# Designing a minibinder for a Fusarium FAD-binding PCMH-type domain-containing protein

Target sequence: MAVETSNLFAKLKAHLAHTQAKFYQPDSSDYKQVEQCFIEKPVKTLGIVKPQNADEVAAVLQFCIRNNVKFSVRSGGHDCAARTLVNKTLVIDMRDINGVAISKDKQSAKVGGGILTGQVAKVLGEEGLTTPVGTIASVGYTGWSTLGGYGPLTSHYGLGVDQITGAKIVKARGEIQTADGELLVGIRGGGGSLGIIVELTIKVYPIDKVSHSTV

Starting binder: SLVKRLIRYFKRFLYRWKVMLKLLEDNLEEFVFFYDGYGYEAFFSMFHTMKMLYEEVMKDGDEEDKKEFLKVFKEFIKVFGKLEKFFLKYLLKR

Structure prediction before any mutation:
């Protein structure tokens, strides 16, 4: 049973009315700011939803599958090169799922699936830590790392993907799963093709300090 | 050496792609929903990583390093071709 396109976004919004998910209709005043696409195009998406947690990601995903709604997953400003702004496609914008939880031993961190390169670098840097990241602050960390992750620290620590030791995903049936075994191996090369990544566990390292100098 | 480490990173990356492809092939119904929004950018990201590794090996690798990388690169082309065929097959069924 097909749902008419003209009201699908409104139905999603009503379905999630009691959640903290944010909704941006294509003709709203703040849609363009959230869209942040460098290519000028007519706005033809169903709209943008920004889930705030994994349960909301699962609810949006289940709505899309149940209603035969095409969706795209967005995790950074540079992954919007027209592919995420497709006609009659719902944009699932992950960028509000961006927490950083550093382990007690400071050898790993759990990062939200929508975190940007600049956010990773900033939060880790405030704690004297670093990890391989790309060079552009607005690039999504998850897509960059799980699909390779060549960057300035590759010679020292390896690829971004080599830093990943854990992942939490939302599967098609709405299950939120900590990936292990072959699924985790596959995510560390296939990224979002195996599910919507809501959390990565990554290795972190002490920042090499410049020579001992006082300010 | 740095080039030998980069070749090892590339081998690990390729192994993970083989595992990912097998998961997709064996579990199409579970993963089909993620392809429309993902595949094109995934291919660009994979290509960028491969291009950067290739450039480093060709710039600073000795002849043994270049031969070893070429073997791994040929395997990448096969895996990439299979992934592309899988993606096209999925598109033809929608």
């Amino acid at each position: 049973m097909a749902v008419e396109t003209s009201n699908l976004f409104a139905k999603l919004k009503a379905h999630l009315a009691h959640t903290q998910a944010k909704f941006y209709q294509p003709d709203s005043s703040d849609y363009k700011q959230v869209e942040q696409c460098f290519i000028e195009k007519p706005v033809k998406t169903l709209g943008i939803v920004k889930p705030q947690n994994a349960d909301e990601v699962a609810a949006v995903l289940q709505f899309c599958i149940r209603n035969n709604v095409k969706f795209s997953v967005r995790s950074g400003g540079h992954d919007c090169a027209a592919r995420t702004l497709v006609n009659k496609t719902l944009v699932i914008d992950m960028r509000d799922i961006n927490g950083v939880a550093i382990s007690k031993d400071k050898q790993s961190a759990k990062v939200g699936g929508g975190i940007l390169t600049g956010q990773v670098a900033k939060v880790l840097g405030e704690e004297g830590l670093t990890t391989p990241v790309g060079t552009i602050a607005s690039v999504g960390y998850t897509g960059w790392s799980t699909l390779g992750g060549y960057g300035p620290l590759t010679s020292h620590y390896g690829l971004g993907v080599d830093q990943i030791t854990g992942a939490k995903i939302v599967k098609a049936r709405g299950e939120i799963q900590t990936a292990d075994g072959e699924l985790l191996v596959g995510i560390r090369g296939g990224g979002g093709s195996l599910g919507i990544i809501v959390e990565l566990t990554i290795k972190v390292y002490p920042i090499d300090k410049v020579s001992h100098s006082t300010v | 050496s740095l080039v030998k480490r980069l070749i090892r990173y590339f081998k690990r990356f390729l192994y993970r792609w083989k595992v990912m492809l097998k998961l997709l092939e064996d579990n199409l119904e579970e993963f089909v929903f993620f392809y429309d929004g993902y595949g094109y950018e995934a291919f660009f990201s994979m290509f960028h990583t491969m291009k950067m590794l290739y450039e480093e090996v060709m710039k600073d690798g000795d002849e043994e390093d270049k031969k070893e990388f070429l073997k791994v690169f040929k395997e990448f082309i096969k895996v990439f071709g299979k992934l592309e065929k899988f993606f096209l097959k999925y598109l033809l069924k929608r």

All structures and binding outcomes described here are computer predictions, not measurements.

## Helices 1 and 3

With the starting binder as the template, what do R16→A, L23→Y and E56→M do together?

Result: The mutant ranks far lower. Binder R16 forms a salt bridge with target D162 and lies against V185 and R188, whereas alanine reaches only V185. M56 still touches target Y150 but loses the hydrogen bond. Y23 keeps target L194, adds L183 and hydrogen-bonds to K171. The lost polar contacts may outweigh these gains.

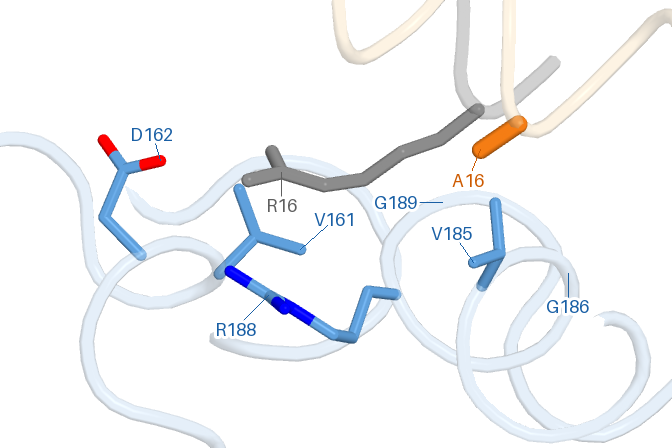
R16→A near target D162, V185 and R188, with the old side chain gray, the new one orange and target residues blue. Only one of the repeated predictions is pictured each time, with dashes for its possible hydrogen bonds; the text follows the consensus of the predictions, so the two can differ.

How does M52→K, in helix 3, compare?

Result: It ranks about level with the template, which stays. Both side chains rest against target Y150, so lysine's long carbon stem probably substitutes for methionine.

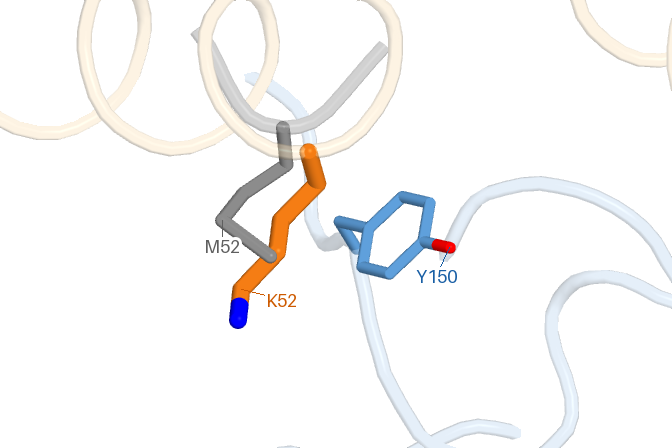
M52→K beside target Y150.

What follows from R5→W, L23→R and E41→R?

Result: This mutant underperforms badly in silico. In the template, R5 hydrogen-bonds to the backbone of target S155, L23 touches L194, and E41 sits near the like-charged D79. The mutant cannot be placed reliably on the target, so its contacts offer no explanation.

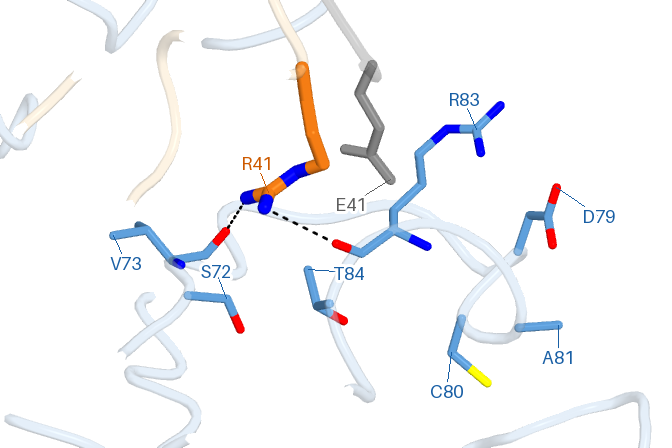
E41→R with target D79, C80, A81 and R83.

What happens with F13→L, in helix 1?

Result: The mutant ranks higher and becomes the template. Phenylalanine lies against target L147, G148 and G189, while leucine meets G148 and L159. A smaller, still hydrophobic side chain may fit this glycine-rich surface more comfortably.

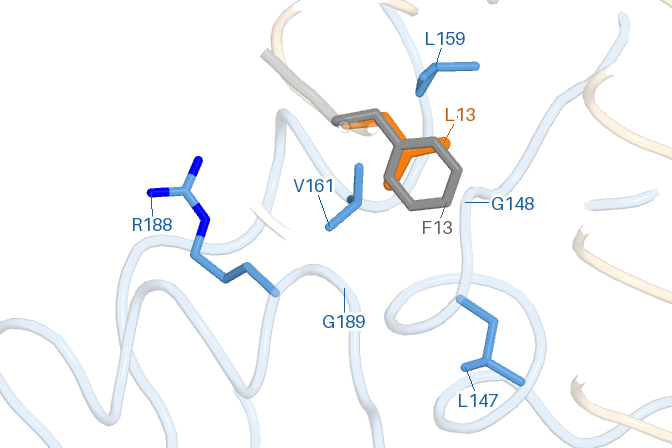
F13→L among target L147, G148, L159 and G189.

## The loop after helix 2 and the flanking helices

How do L2→E, L13→F and F34→V fare together?

Result: They rank lower, and the binder shifts on the target. E2 only grazes target S155, which leucine rested against, and F13 undoes the previous replacement. Binder F34 fills a largely hydrophobic site that includes target L61, F71, A172 and I196. Valine keeps F71 and adds V73 and a backbone hydrogen bond with G192, but seems too small to fill the site. Any of these replacements could contribute.

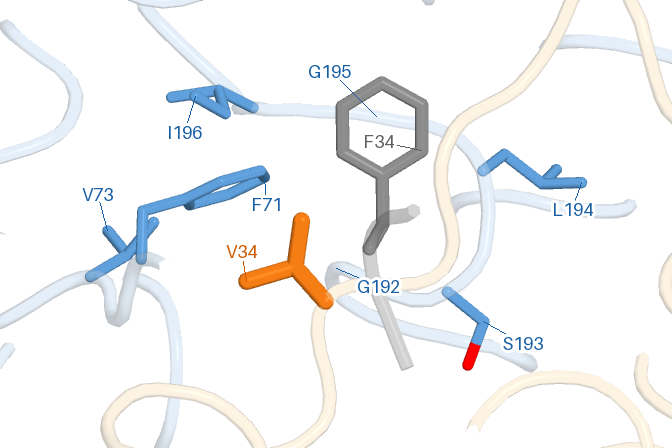
F34→V near target F71, V73, G192 and I196.

What is the effect of F33→A, Y35→E and R94→K?

Result: The ranking falls far below the template's. Binder F33 covers target I65, F71 and A172, while alanine touches only S193, and neighboring binder F34 loses L61 and K171. Position 35 has no consistent contact before or after, and K94 hardly meets target K70, a like charge that R94 sat near. Lost hydrophobic packing is a plausible cause, though it is not isolated.

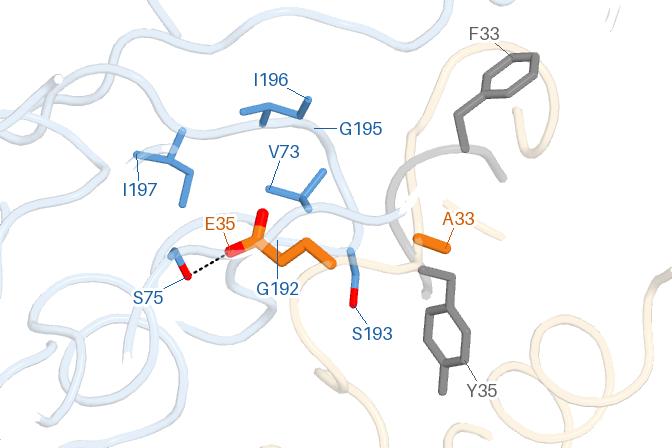
F33→A and Y35→E near target V73, S193 and I196, with the old binder superimposed on the new pose.

Where do W17→K, M20→A and V32→I place the design?

Result: The mutant outperforms the template in silico and takes its place, carrying these replacements forward with F13→L. K17 keeps tryptophan's hydrogen bond to the backbone of target G189. A20 retains target G186 but gives up G190, and position 32 makes no lasting contact either way. Binder V19 and L23 gain target G186 and L183, respectively. Less bulk may let helix 1 settle closer, but no single replacement can be credited.

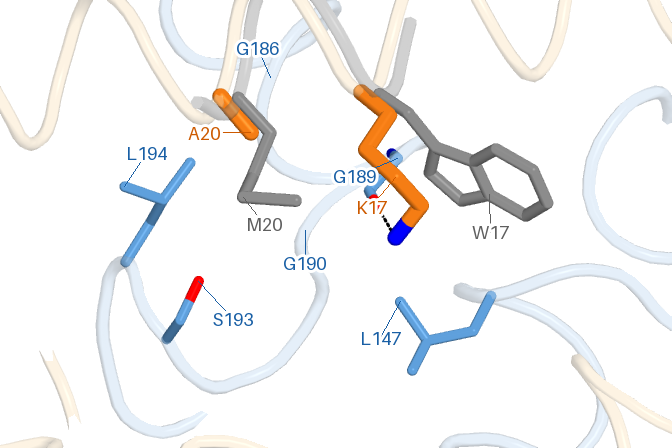
M20→A and W17→K facing target G186, G189 and G190.

What comes of E25→K, F31→V and E41→D?

Result: This combination ranks lower. Position 25 stays without a regular partner, and V31 loses phenylalanine's contact with target L194. In this template, binder E41 hydrogen-bonds to the backbone of target G77, H78 and G140, despite the nearby negative charge of D79. The shorter aspartate bonds to S75 and G76 instead, suggesting that reach matters as well as charge.

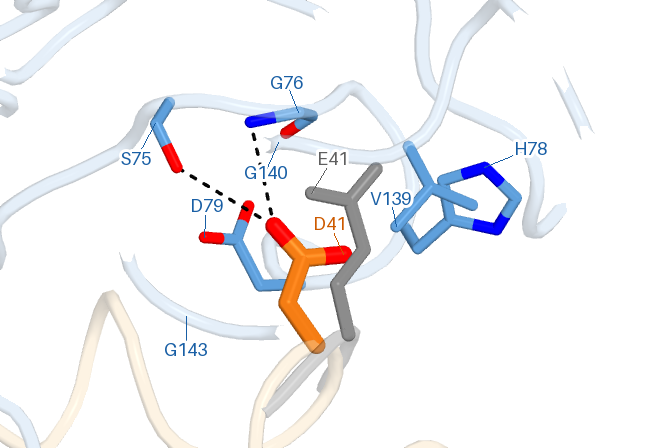
E41→D among target S75, G76, H78, D79 and G140.

## Helices 1, 3 and 4

How does a mutant with A20→G, T49→I and F87→K perform?

Result: It underperforms by a wide margin in silico. Binder T49 touches target G148, Y150 and L159 and hydrogen-bonds to the backbone of G149 and Y150. Isoleucine has no hydroxyl and keeps only G148. G20 scarcely reaches target G186, which alanine rested on, and glycine can also loosen a helix. K87 loses phenylalanine's contact with target S193. The damage may be shared.

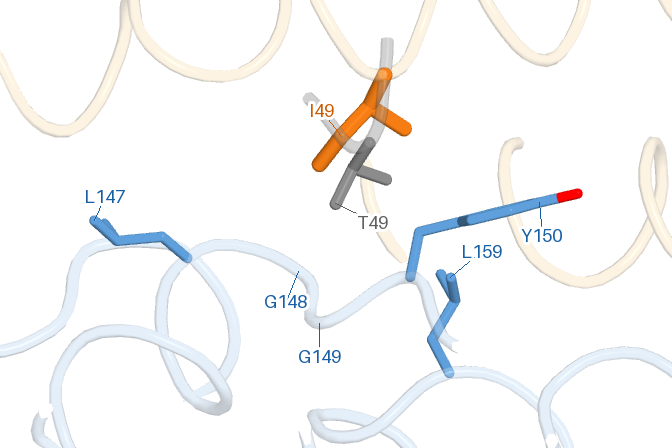
T49→I beside target G148, G149, Y150 and L159.

What about R16→Y, T49→I and M52→E?

Result: The mutant ranks lower and sits differently on the target. Y16 keeps target V185 and R188 and adds V161, but cannot form arginine's salt bridge with D162. I49 again lacks threonine's hydrogen bonds, while E52 touches target Y150 as methionine does. The polar losses at 16 and 49 are the likelier causes.

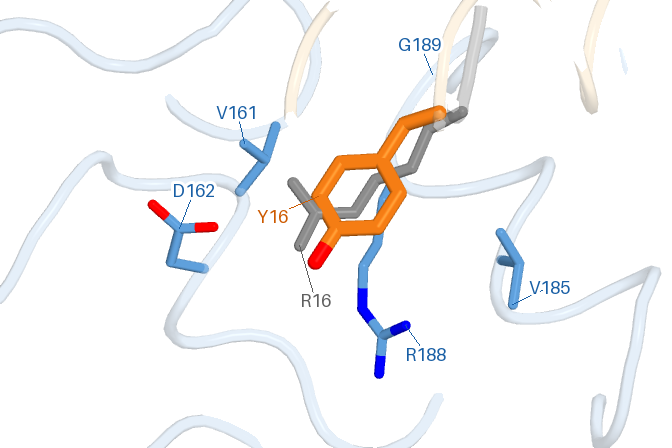
R16→Y near target V161, D162, V185 and R188.

## Around helix 2 and its loop

Does Y35→Q alter the ranking?

Result: The ranking is essentially unchanged, and the template keeps Y35. Tyrosine leans on target T84, whereas glutamine hydrogen-bonds to the backbone of S193, and binder F87 loses its contact with that serine. These changes may roughly cancel.

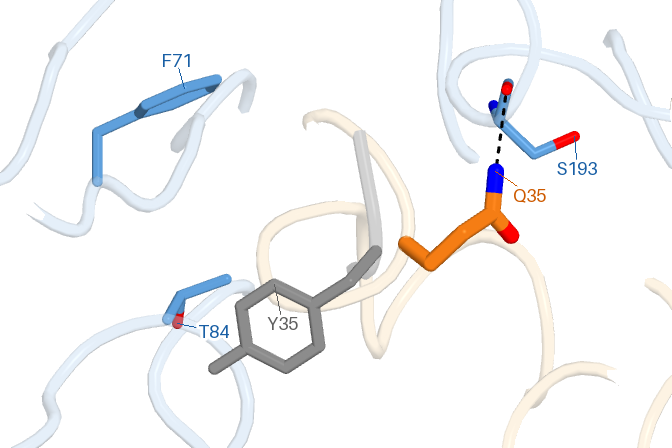
Y35→Q with target F71, T84 and S193.

What does F31→V do alone?

Result: It underperforms in silico. Phenylalanine reaches target L194, while valine just brushes S193. Binder F33 also loses target I65, and binder R12 loses its salt bridge with D162. The large ring probably both covers L194 and helps position the rest of the binder.

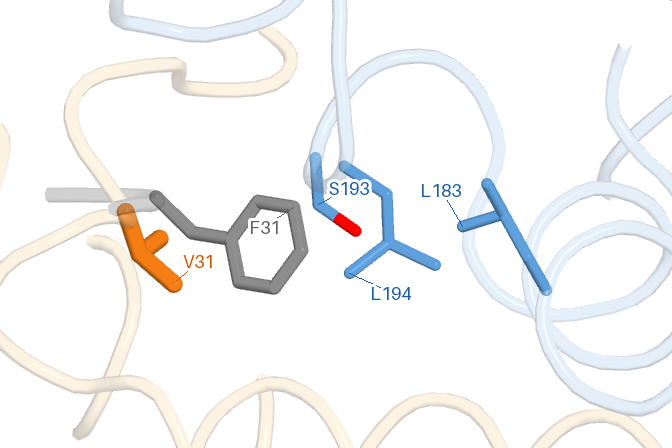
F31→V near target L183, S193 and L194.

## Charged positions and their surroundings

How do R5→S, E30→F and E41→L compare with the template?

Result: Together they rank lower. S5 loses arginine's hydrogen bond to the backbone of target S155. F30 gives up the salt bridge with target K171 and only skims A172. L41 touches target D79, but its side chain cannot accept the backbone hydrogen bonds that glutamate does. Each replacement removes a polar interaction, so their shares are unclear.

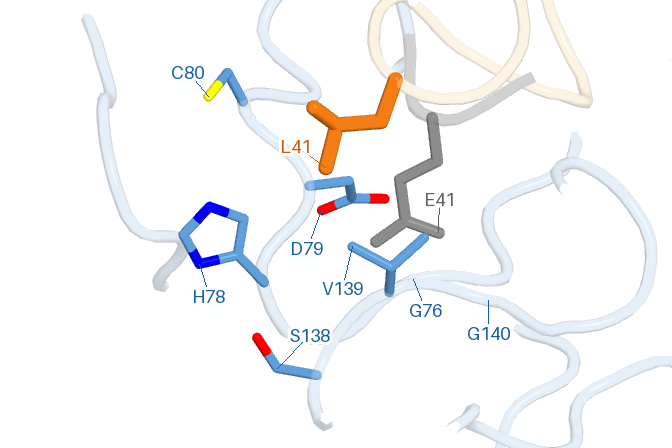
E41→L among target H78, D79, V139 and G140.

What happens when R16→A is combined with L23→R and E56→Q?

Result: The mutant ranks far lower. A16 again loses the salt bridge with target D162. R23 keeps leucine's contacts with target L183 and L194 but brings a positive charge near K171. Q56 barely meets target Y150, to which glutamate hydrogen-bonds. Lost bonds and charge repulsion may add up.

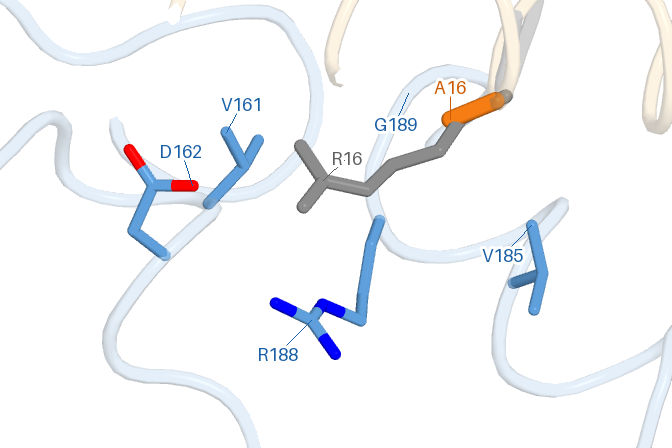
R16→A facing target D162, V185 and R188.

Where does the mutant with A20→L, E41→H and F43→I stand?

Result: It ranks below the template. L20 meets target G190 and L194 instead of G186, while binder V19 and L23 lose G186 and L183, as though the added bulk displaces helix 1. H41 touches target D79 without glutamate's hydrogen bonds, and I43 loses phenylalanine's contact with target R83. None of these effects is separated from the others.

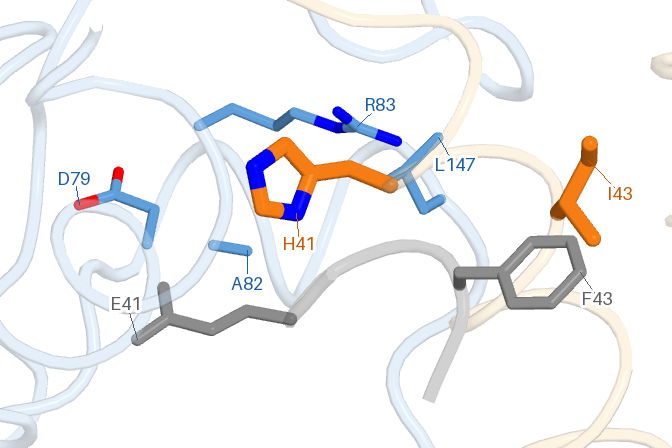
E41→H and F43→I near target D79, A82 and R83, with the old binder superimposed on the new pose.

What does R16→Y do by itself?

Result: The mutant underperforms in silico. Tyrosine lies against target V161, V185 and R188 and removes the like-charge pairing with R188, but forfeits the salt bridge with D162. Since every mutant lacking R16 ranks lower, that bridge appears to be worth more than the extra packing.

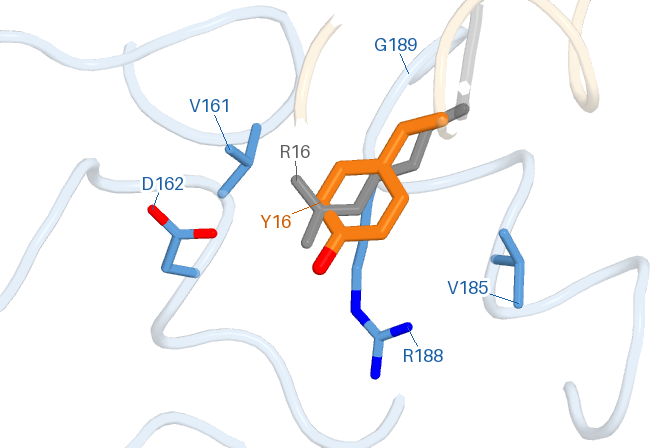
R16→Y beside target V161, D162, V185 and R188.

## The entry to helix 3

What is the outcome of G39→V?

Result: It ranks lower than the template. Glycine hardly touches target D79 and valine has no stable partner, so direct contacts explain little. Neighboring binder Y40 loses its backbone hydrogen bond to D79, which suggests that the loop needs a shape glycine adopts more easily than valine.

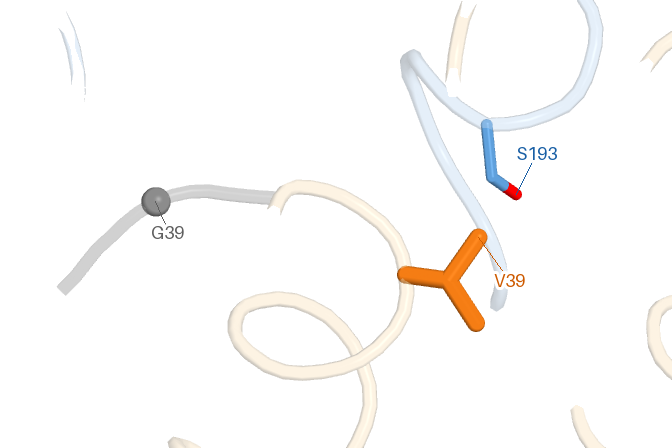
G39→V with target S193, the old binder superimposed on the new pose.

## What this target wants from a binder

The best design carries F13→L, W17→K, M20→A and V32→I. It ranks far higher than the starting binder, and its interface is predicted with confidence.

Final sequence: SLVKRLIRYFKRLLYRKKVALKLLEDNLEEFIFFYDGYGYEAFFSMFHTMKMLYEEVMKDGDEEDKKEFLKVFKEFIKVFGKLEKFFLKYLLKR

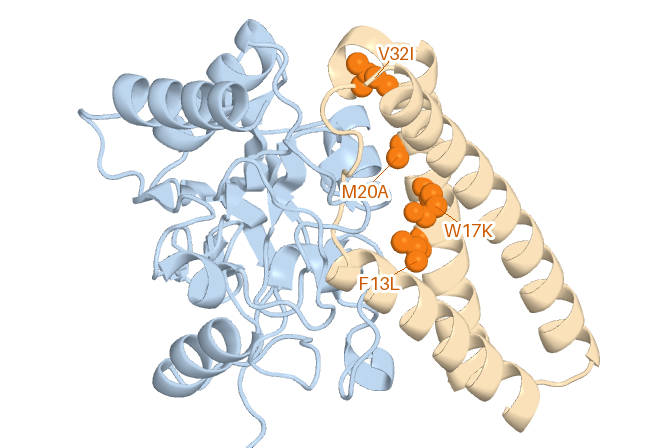
The final complex, with the target pale blue, the binder pale orange and side chains that differ from the start as orange spheres.

Along helix 1, the predictions favor modest bulk against the target's glycine-rich surface: leucine over phenylalanine at 13 and, as part of a combined change, lysine at 17 and alanine at 20. They also favor arginine at 16 to pair with target D162.

In helix 2 and the following loop, they favor a large hydrophobic ring at 31 against target L194, and flexible glycine at 39. Combined replacements also point to keeping F33 and F34 on the hydrophobic site around target F71.

In helix 3, the favored side chains are hydrogen-bonding ones: E41 for the target backbone at G77, H78 and G140, T49 for that at G149 and Y150, and E56 for Y150. This evidence also comes only from combined replacements. Binder positions 35 and 52 tolerate glutamine and lysine, respectively.

The predictions argue against trading these polar contacts for hydrophobic ones or shrinking the phenylalanines at 31, 33 and 34. More tentatively, they disfavor glycine or a bulky side chain at 20, and a positive charge at 23 near target K171.